# Shaping a nanobody around an aspartate on a helix

An aspartate sits on a helix among mostly small, uncharged neighbors, with a glycine-containing loop nearby. This patch belongs to our target, an endonuclease/exonuclease/phosphatase family protein from Actinomycetes, and the binder is a 118-residue nanobody. Every structure here is computed, and every verdict on binding comes from a prediction rather than a measurement.

Target: MGFTATATTANSVTTSGGVAQLTYNPGRIAPSNSAWSASRKPLAAEFTFGGEKFFLIANHFVSKGEDYSLHSQYQDPARASETQRTSQAAQVNSFTDSILAAQSTANVIVLGDLNDYQFSTTLSTLEGGVLTDLVDTLPASQQYTYVYDGNSQVLDHTLVSSAITSYDYDIVHINSEFPDQTSDHDPQVVRITP

Starting nanobody: QVQLVESGGGLVRPGGSLRLSCAASGSISSFFKMGWYRQAPGKQRELVARIKSDGYTNYADSVKGRFTISRDNAKNAVYLQMNSLKPEDTAVYYCNAFDPTTRNGNYWGQGTQVTVSS

Numbering runs sequentially along each chain, with no antibody scheme. Residues belong to the binder unless marked as the target's.

The aspartate is target D97, which initially forms salt bridges with K33 in CDR1 and with R50 and K52 in CDR2. Each step edits the baseline, the best design so far.

## F32E, R50L, F98I and T101E

What do two glutamates and two aliphatic side chains do? They bring a large predicted loss, with no reliable pose. In the baseline, F32 lies against target A90, N93 and T125, and F98 in CDR3 covers target S124, G128 and G129. Both rings go, along with R50's salt bridge, so the blame cannot be assigned.

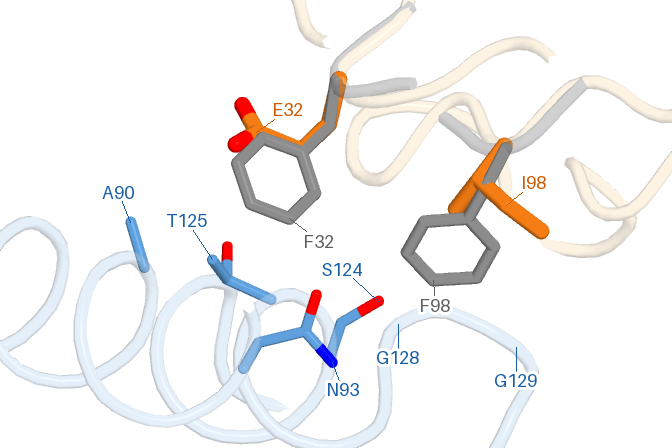
F98I and F32E overlaid on the baseline pose near target A90, N93 and G128, with old side chains gray, new ones orange and target residues blue. In every panel, a dashed line is a polar contact in that particular model; only those that persist from model to model count as bonds in the text.

## F32M and K33G

How does a slimmer CDR1 fare? It is far less likely to bind, by the model, which cannot place it confidently. Methionine lacks the flat ring, and glycine cannot supply K33's salt bridge or its hydrogen bonds to target N93 and G128. Glycine may also loosen the loop.

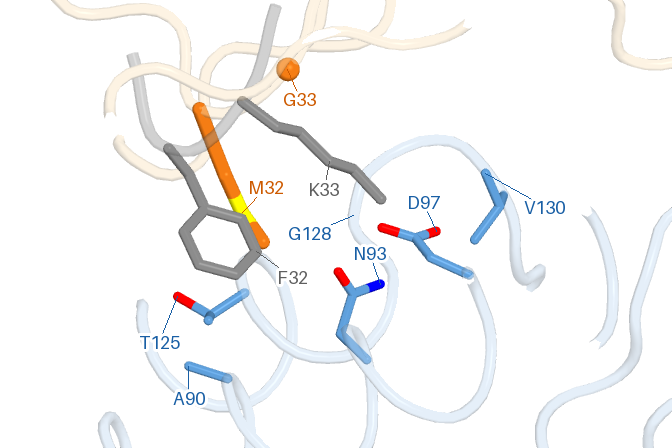
F32M and K33G beside target N93, D97 and G128.

## F32Y and F98Y

What if both rings acquire a hydroxyl? The design is expected to be a stronger binder and becomes the baseline. Y32 adds hydrogen bonds to target N93 and the backbone of target A90. Y98 keeps the old packing and bonds to the backbone of target S124. Tyrosine plausibly suits a surface where small residues leave the backbone accessible.

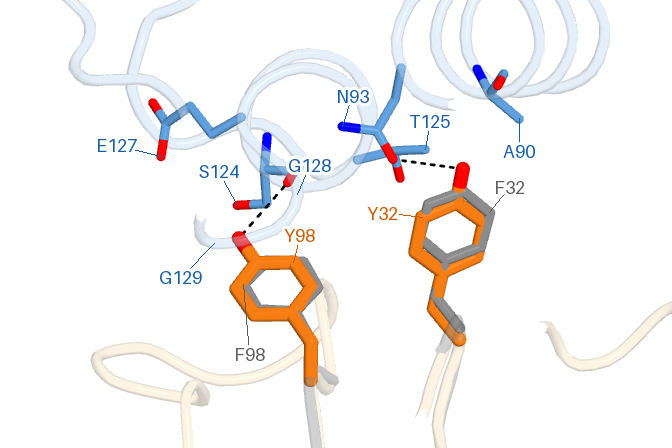
F98Y and F32Y near target A90, N93 and S124.

## R50Y and N58S

Does CDR2 benefit from a tyrosine and a serine? No, this is a predicted loss. Y50 still rests against target D97, but without arginine's salt bridge or backbone hydrogen bond. The shorter S58 only grazes target A101, and K33 loses its bond to target N93.

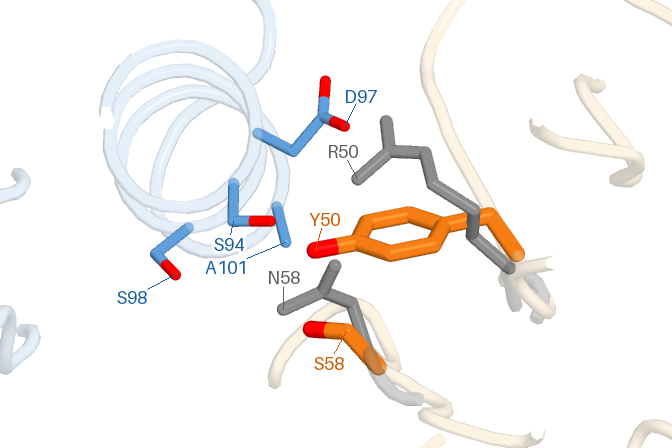
R50Y and N58S near target D97 and A101.

## Y98L and D99S

Can CDR3 take leucine and serine here? The variant is expected to be a much weaker binder, and its placement is uncertain. D99 has no steady contact to lose, so suspicion falls on removing Y98's ring and hydroxyl, though D99 could help shape the loop.

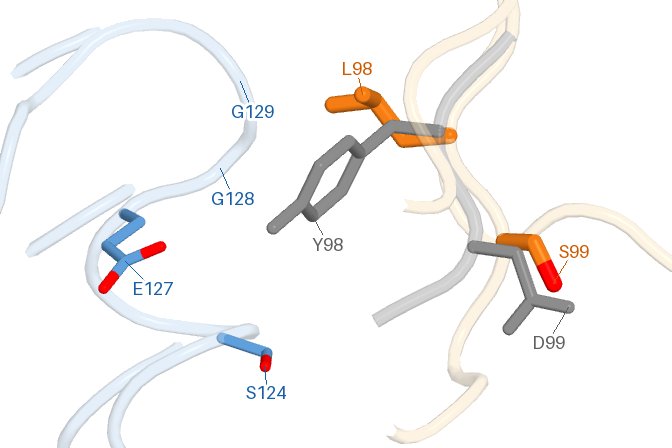
Y98L and D99S overlaid on the baseline pose near target S124 and G128.

## Y32W and R50Y

What about more aromatic surface? Binding becomes less likely, by the model. W32 packs against target A90, N93 and T125 without tyrosine's hydrogen bonds. Y50 now hydrogen-bonds to target D97, but the salt bridges from positions 50 and 52 both disappear. A neutral hydroxyl seems a poor substitute for charge.

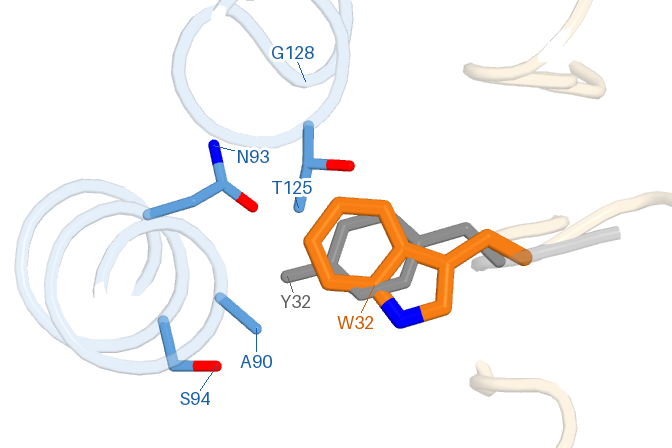
Y32W beside target A90, N93 and T125.

## K52R, Y56R, Y98L and N106T

Do two arginines, a leucine and a threonine help? The predicted loss is large, and no dependable pose emerges. Y56 and N106 only skim the target in the baseline. Removing Y98, or disturbing K52's bonds to target S94 and D97, looks the likelier cause.

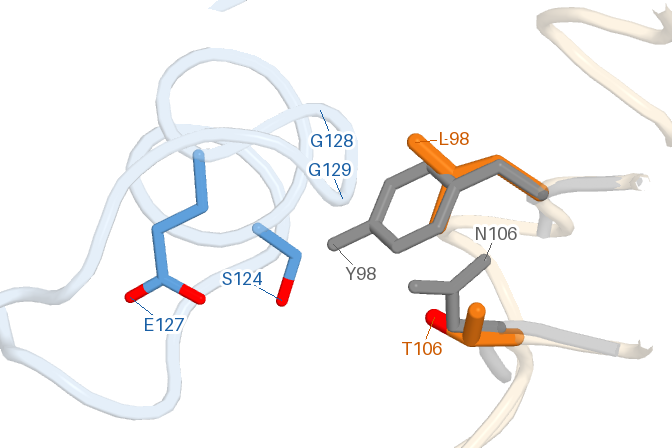
Y98L and N106T overlaid on the baseline pose near target S124 and G129.

## Y56W, N58V and T102V

How do three more hydrophobic residues fare? They give a predicted gain, and all carry forward. Where Y56 only brushed target S98, the larger W56 lies against target S94 and D97, which may explain the improvement. V58 keeps the contact with target A101, and V102 makes no steady contact. R50 loses some packing on target D97.

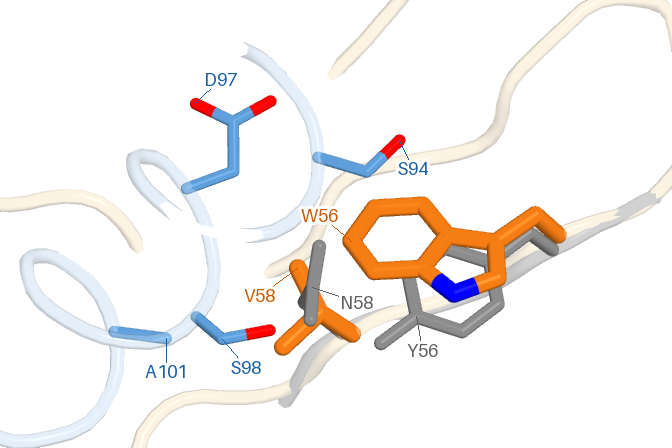
N58V and Y56W along target S94, D97 and A101.

## W56Q, V58T, Y98H and R103D

What happens with a polar set? The model finds binding far less likely and settles on no pose. The edits remove W56's broad ring, shrink the ring at 98 and reverse the charge of R103, which sits against target F119 in the baseline. Any of these could matter.

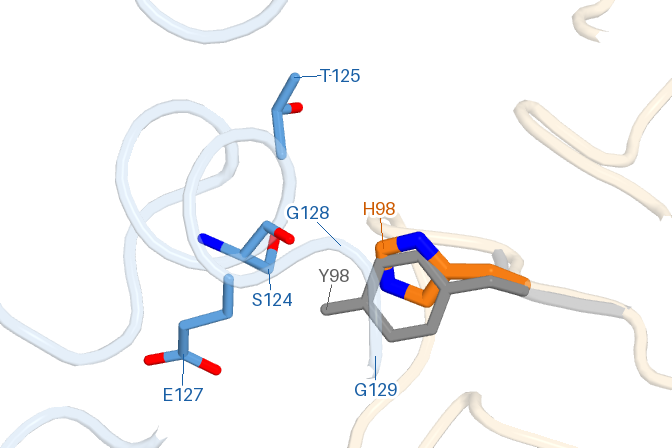
Y98H overlaid on the baseline pose near target S124, G128 and G129.

## Y32F and Y98M

Can both tyrosines give way to nonpolar residues? A much weaker binder is expected, with no trustworthy pose. By now Y32 only packs against target A90 and T125, a job phenylalanine should manage. That points to Y98M, which gives up both the ring and the bond to target S124.

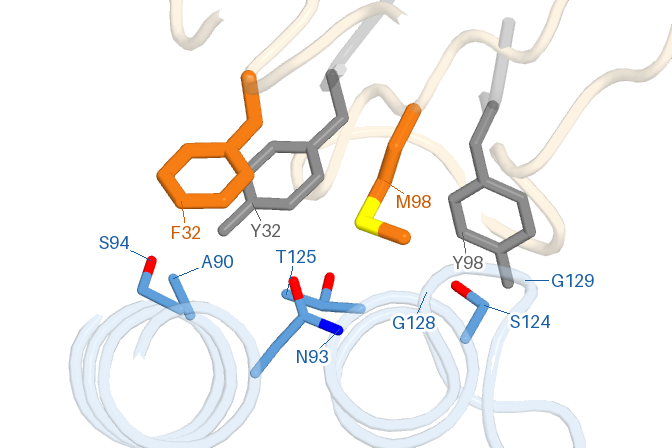
Y98M and Y32F near target A90, S124 and G128.

## Y32I, W56F, Y59I and R103A

Is there room to trim four large side chains? Doing so is a large predicted loss, leaving the pose unresolved. Y59 hardly reaches the target, but the other three all pack against it. Branched isoleucine probably covers the surface at 32 less well than a ring.

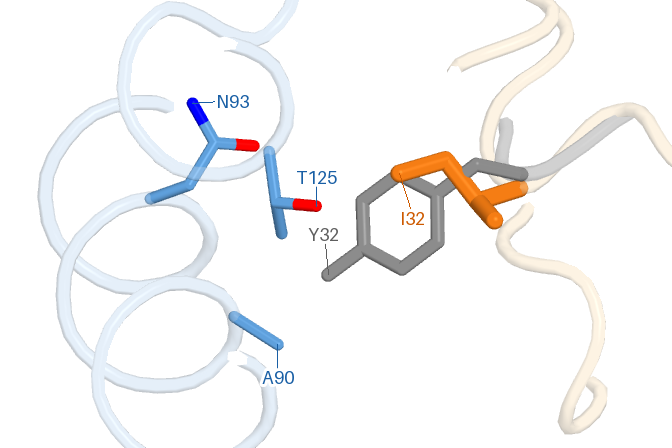
Y32I overlaid on the baseline pose near target A90, N93 and T125.

## W56S, Y59M, R103Q and N106R

What if two CDR2 rings go and CDR3's arginine moves? This variant is far less likely to bind, by the model, and has no convincing pose. Serine cannot match W56's reach across target S94 and D97, although losing R103 beside target F119 may also contribute.

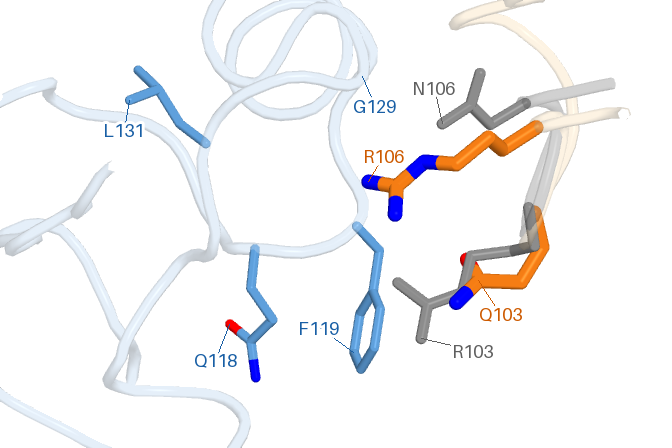
N106R and R103Q near target F119 and G129.

## Y32F, K52R and W56R

How does phenylalanine fare alongside two arginines? The result is expected to be a weaker binder. F32 preserves the packing, but R52 trades lysine's bonds to target N93, S94 and D97 for one to the backbone of target A90. R56 only grazes the target, and V58 slips off target A101. Positive charge alone seems insufficient without the right geometry.

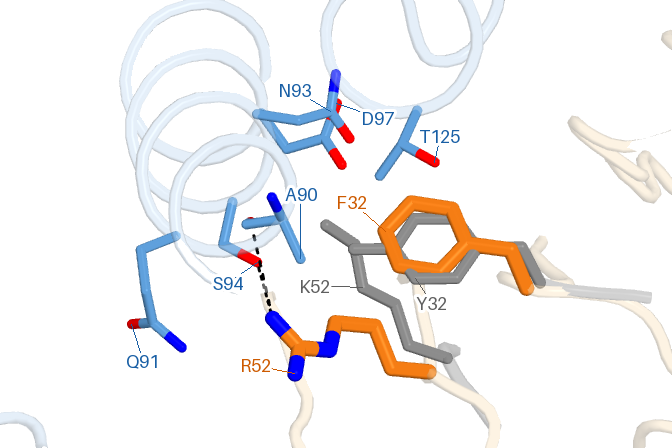
K52R and Y32F near target A90, S94 and D97.

## K52Y, Y98S, P100Q and R103F

Can these four positions change together? The prediction is a large loss, with no firm placement. Tyrosine cannot form K52's salt bridge, serine lacks Y98's ring, and glutamine frees a backbone that P100 holds against target S124 and T125. Their effects cannot be separated.

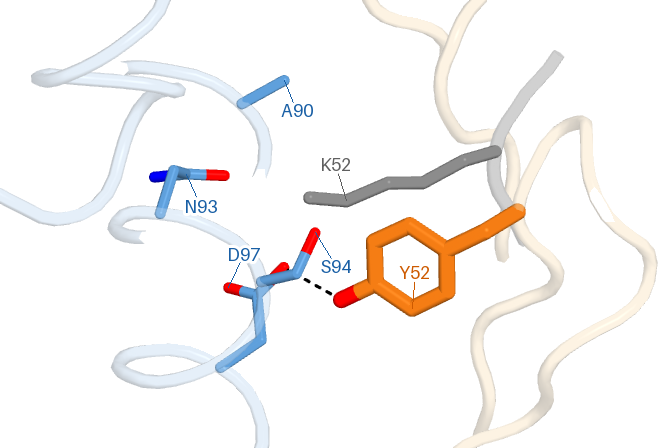
K52Y beside target N93, S94 and D97.

## Y32F, S53D, D99L and T101G

What comes of these edits across all three CDRs? Binding is more likely, by the model, so they join the baseline. T101 only skimmed target T121, whereas G101 takes over P100's backbone hydrogen bond to target S124, perhaps through added flexibility. F32 packs as before. D53 and L99 have no steady contacts, so any part they play is unexplained.

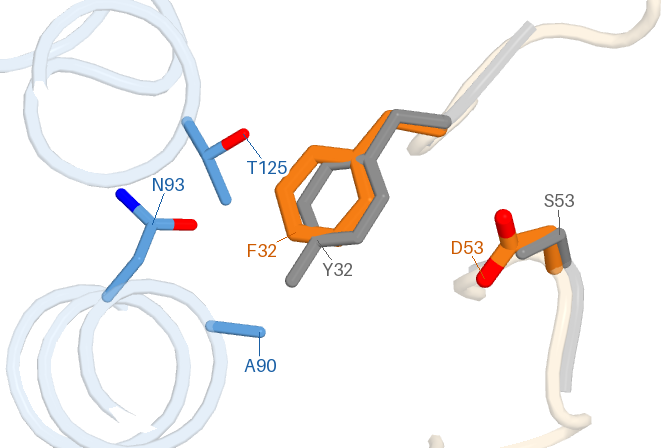
Y32F and S53D near target A90, N93 and T125.

## F32W and K33A

What about a bigger ring beside a smaller neighbor? This is a predicted gain, and both edits stay. W32 adds packing against target N93. A33 gives up all of lysine's contacts, and N106 loses a bond to target G129, but R50 picks up the hydrogen bond to target G128's backbone. Since W32 also appeared in a losing pair, its value may depend on its surroundings.

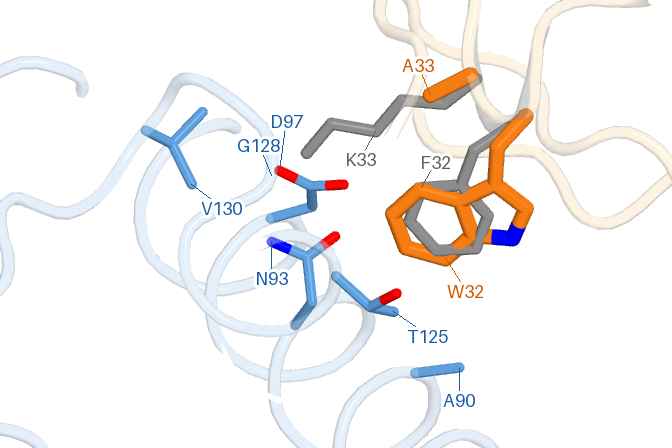
F32W and K33A near target N93, D97 and G128.

## The resulting nanobody

This last baseline is the best overall. It has a confidently modeled interface and is expected to be a much stronger binder than the start.

Final sequence: QVQLVESGGGLVRPGGSLRLSCAASGSISSFWAMGWYRQAPGKQRELVARIKDDGWTVYADSVKGRFTISRDNAKNAVYLQMNSLKPEDTAVYYCNAYLPGVRNGNYWGQGTQVTVSS

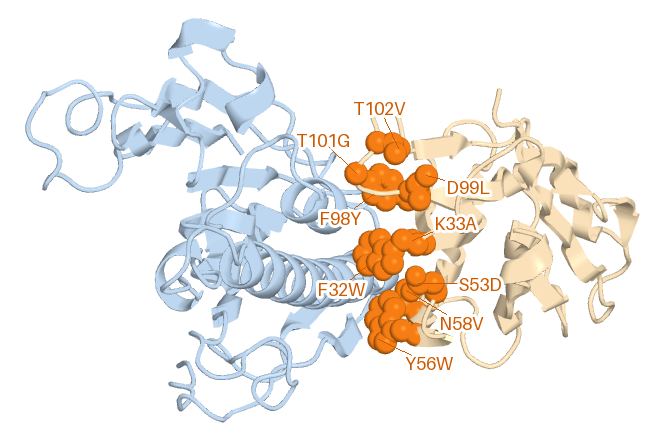
The final complex, with the target pale blue, the binder pale orange and changed side chains as orange spheres.

## What this target wants

The predictions favor broad rings on this surface of small residues: an aromatic at 32 over target A90, N93 and T125, tryptophan at 56 over target S94 and D97, and tyrosine at 98 across target S124, G128 and G129.

They also favor R50 and K52 as partners for target D97, while K33 can give way to alanine, at least alongside W32. V58 and framework L47 provide nonpolar cover for target A101. In CDR3, P100 packs against target S124 and T125, and G101 offers a backbone hydrogen bond.

The changes to avoid, by the model, are replacing R50, K52 or Y98, shrinking W56, and putting a nonaromatic residue at 32. Each appeared only in losing designs, though always with other edits, so these preferences remain inferences.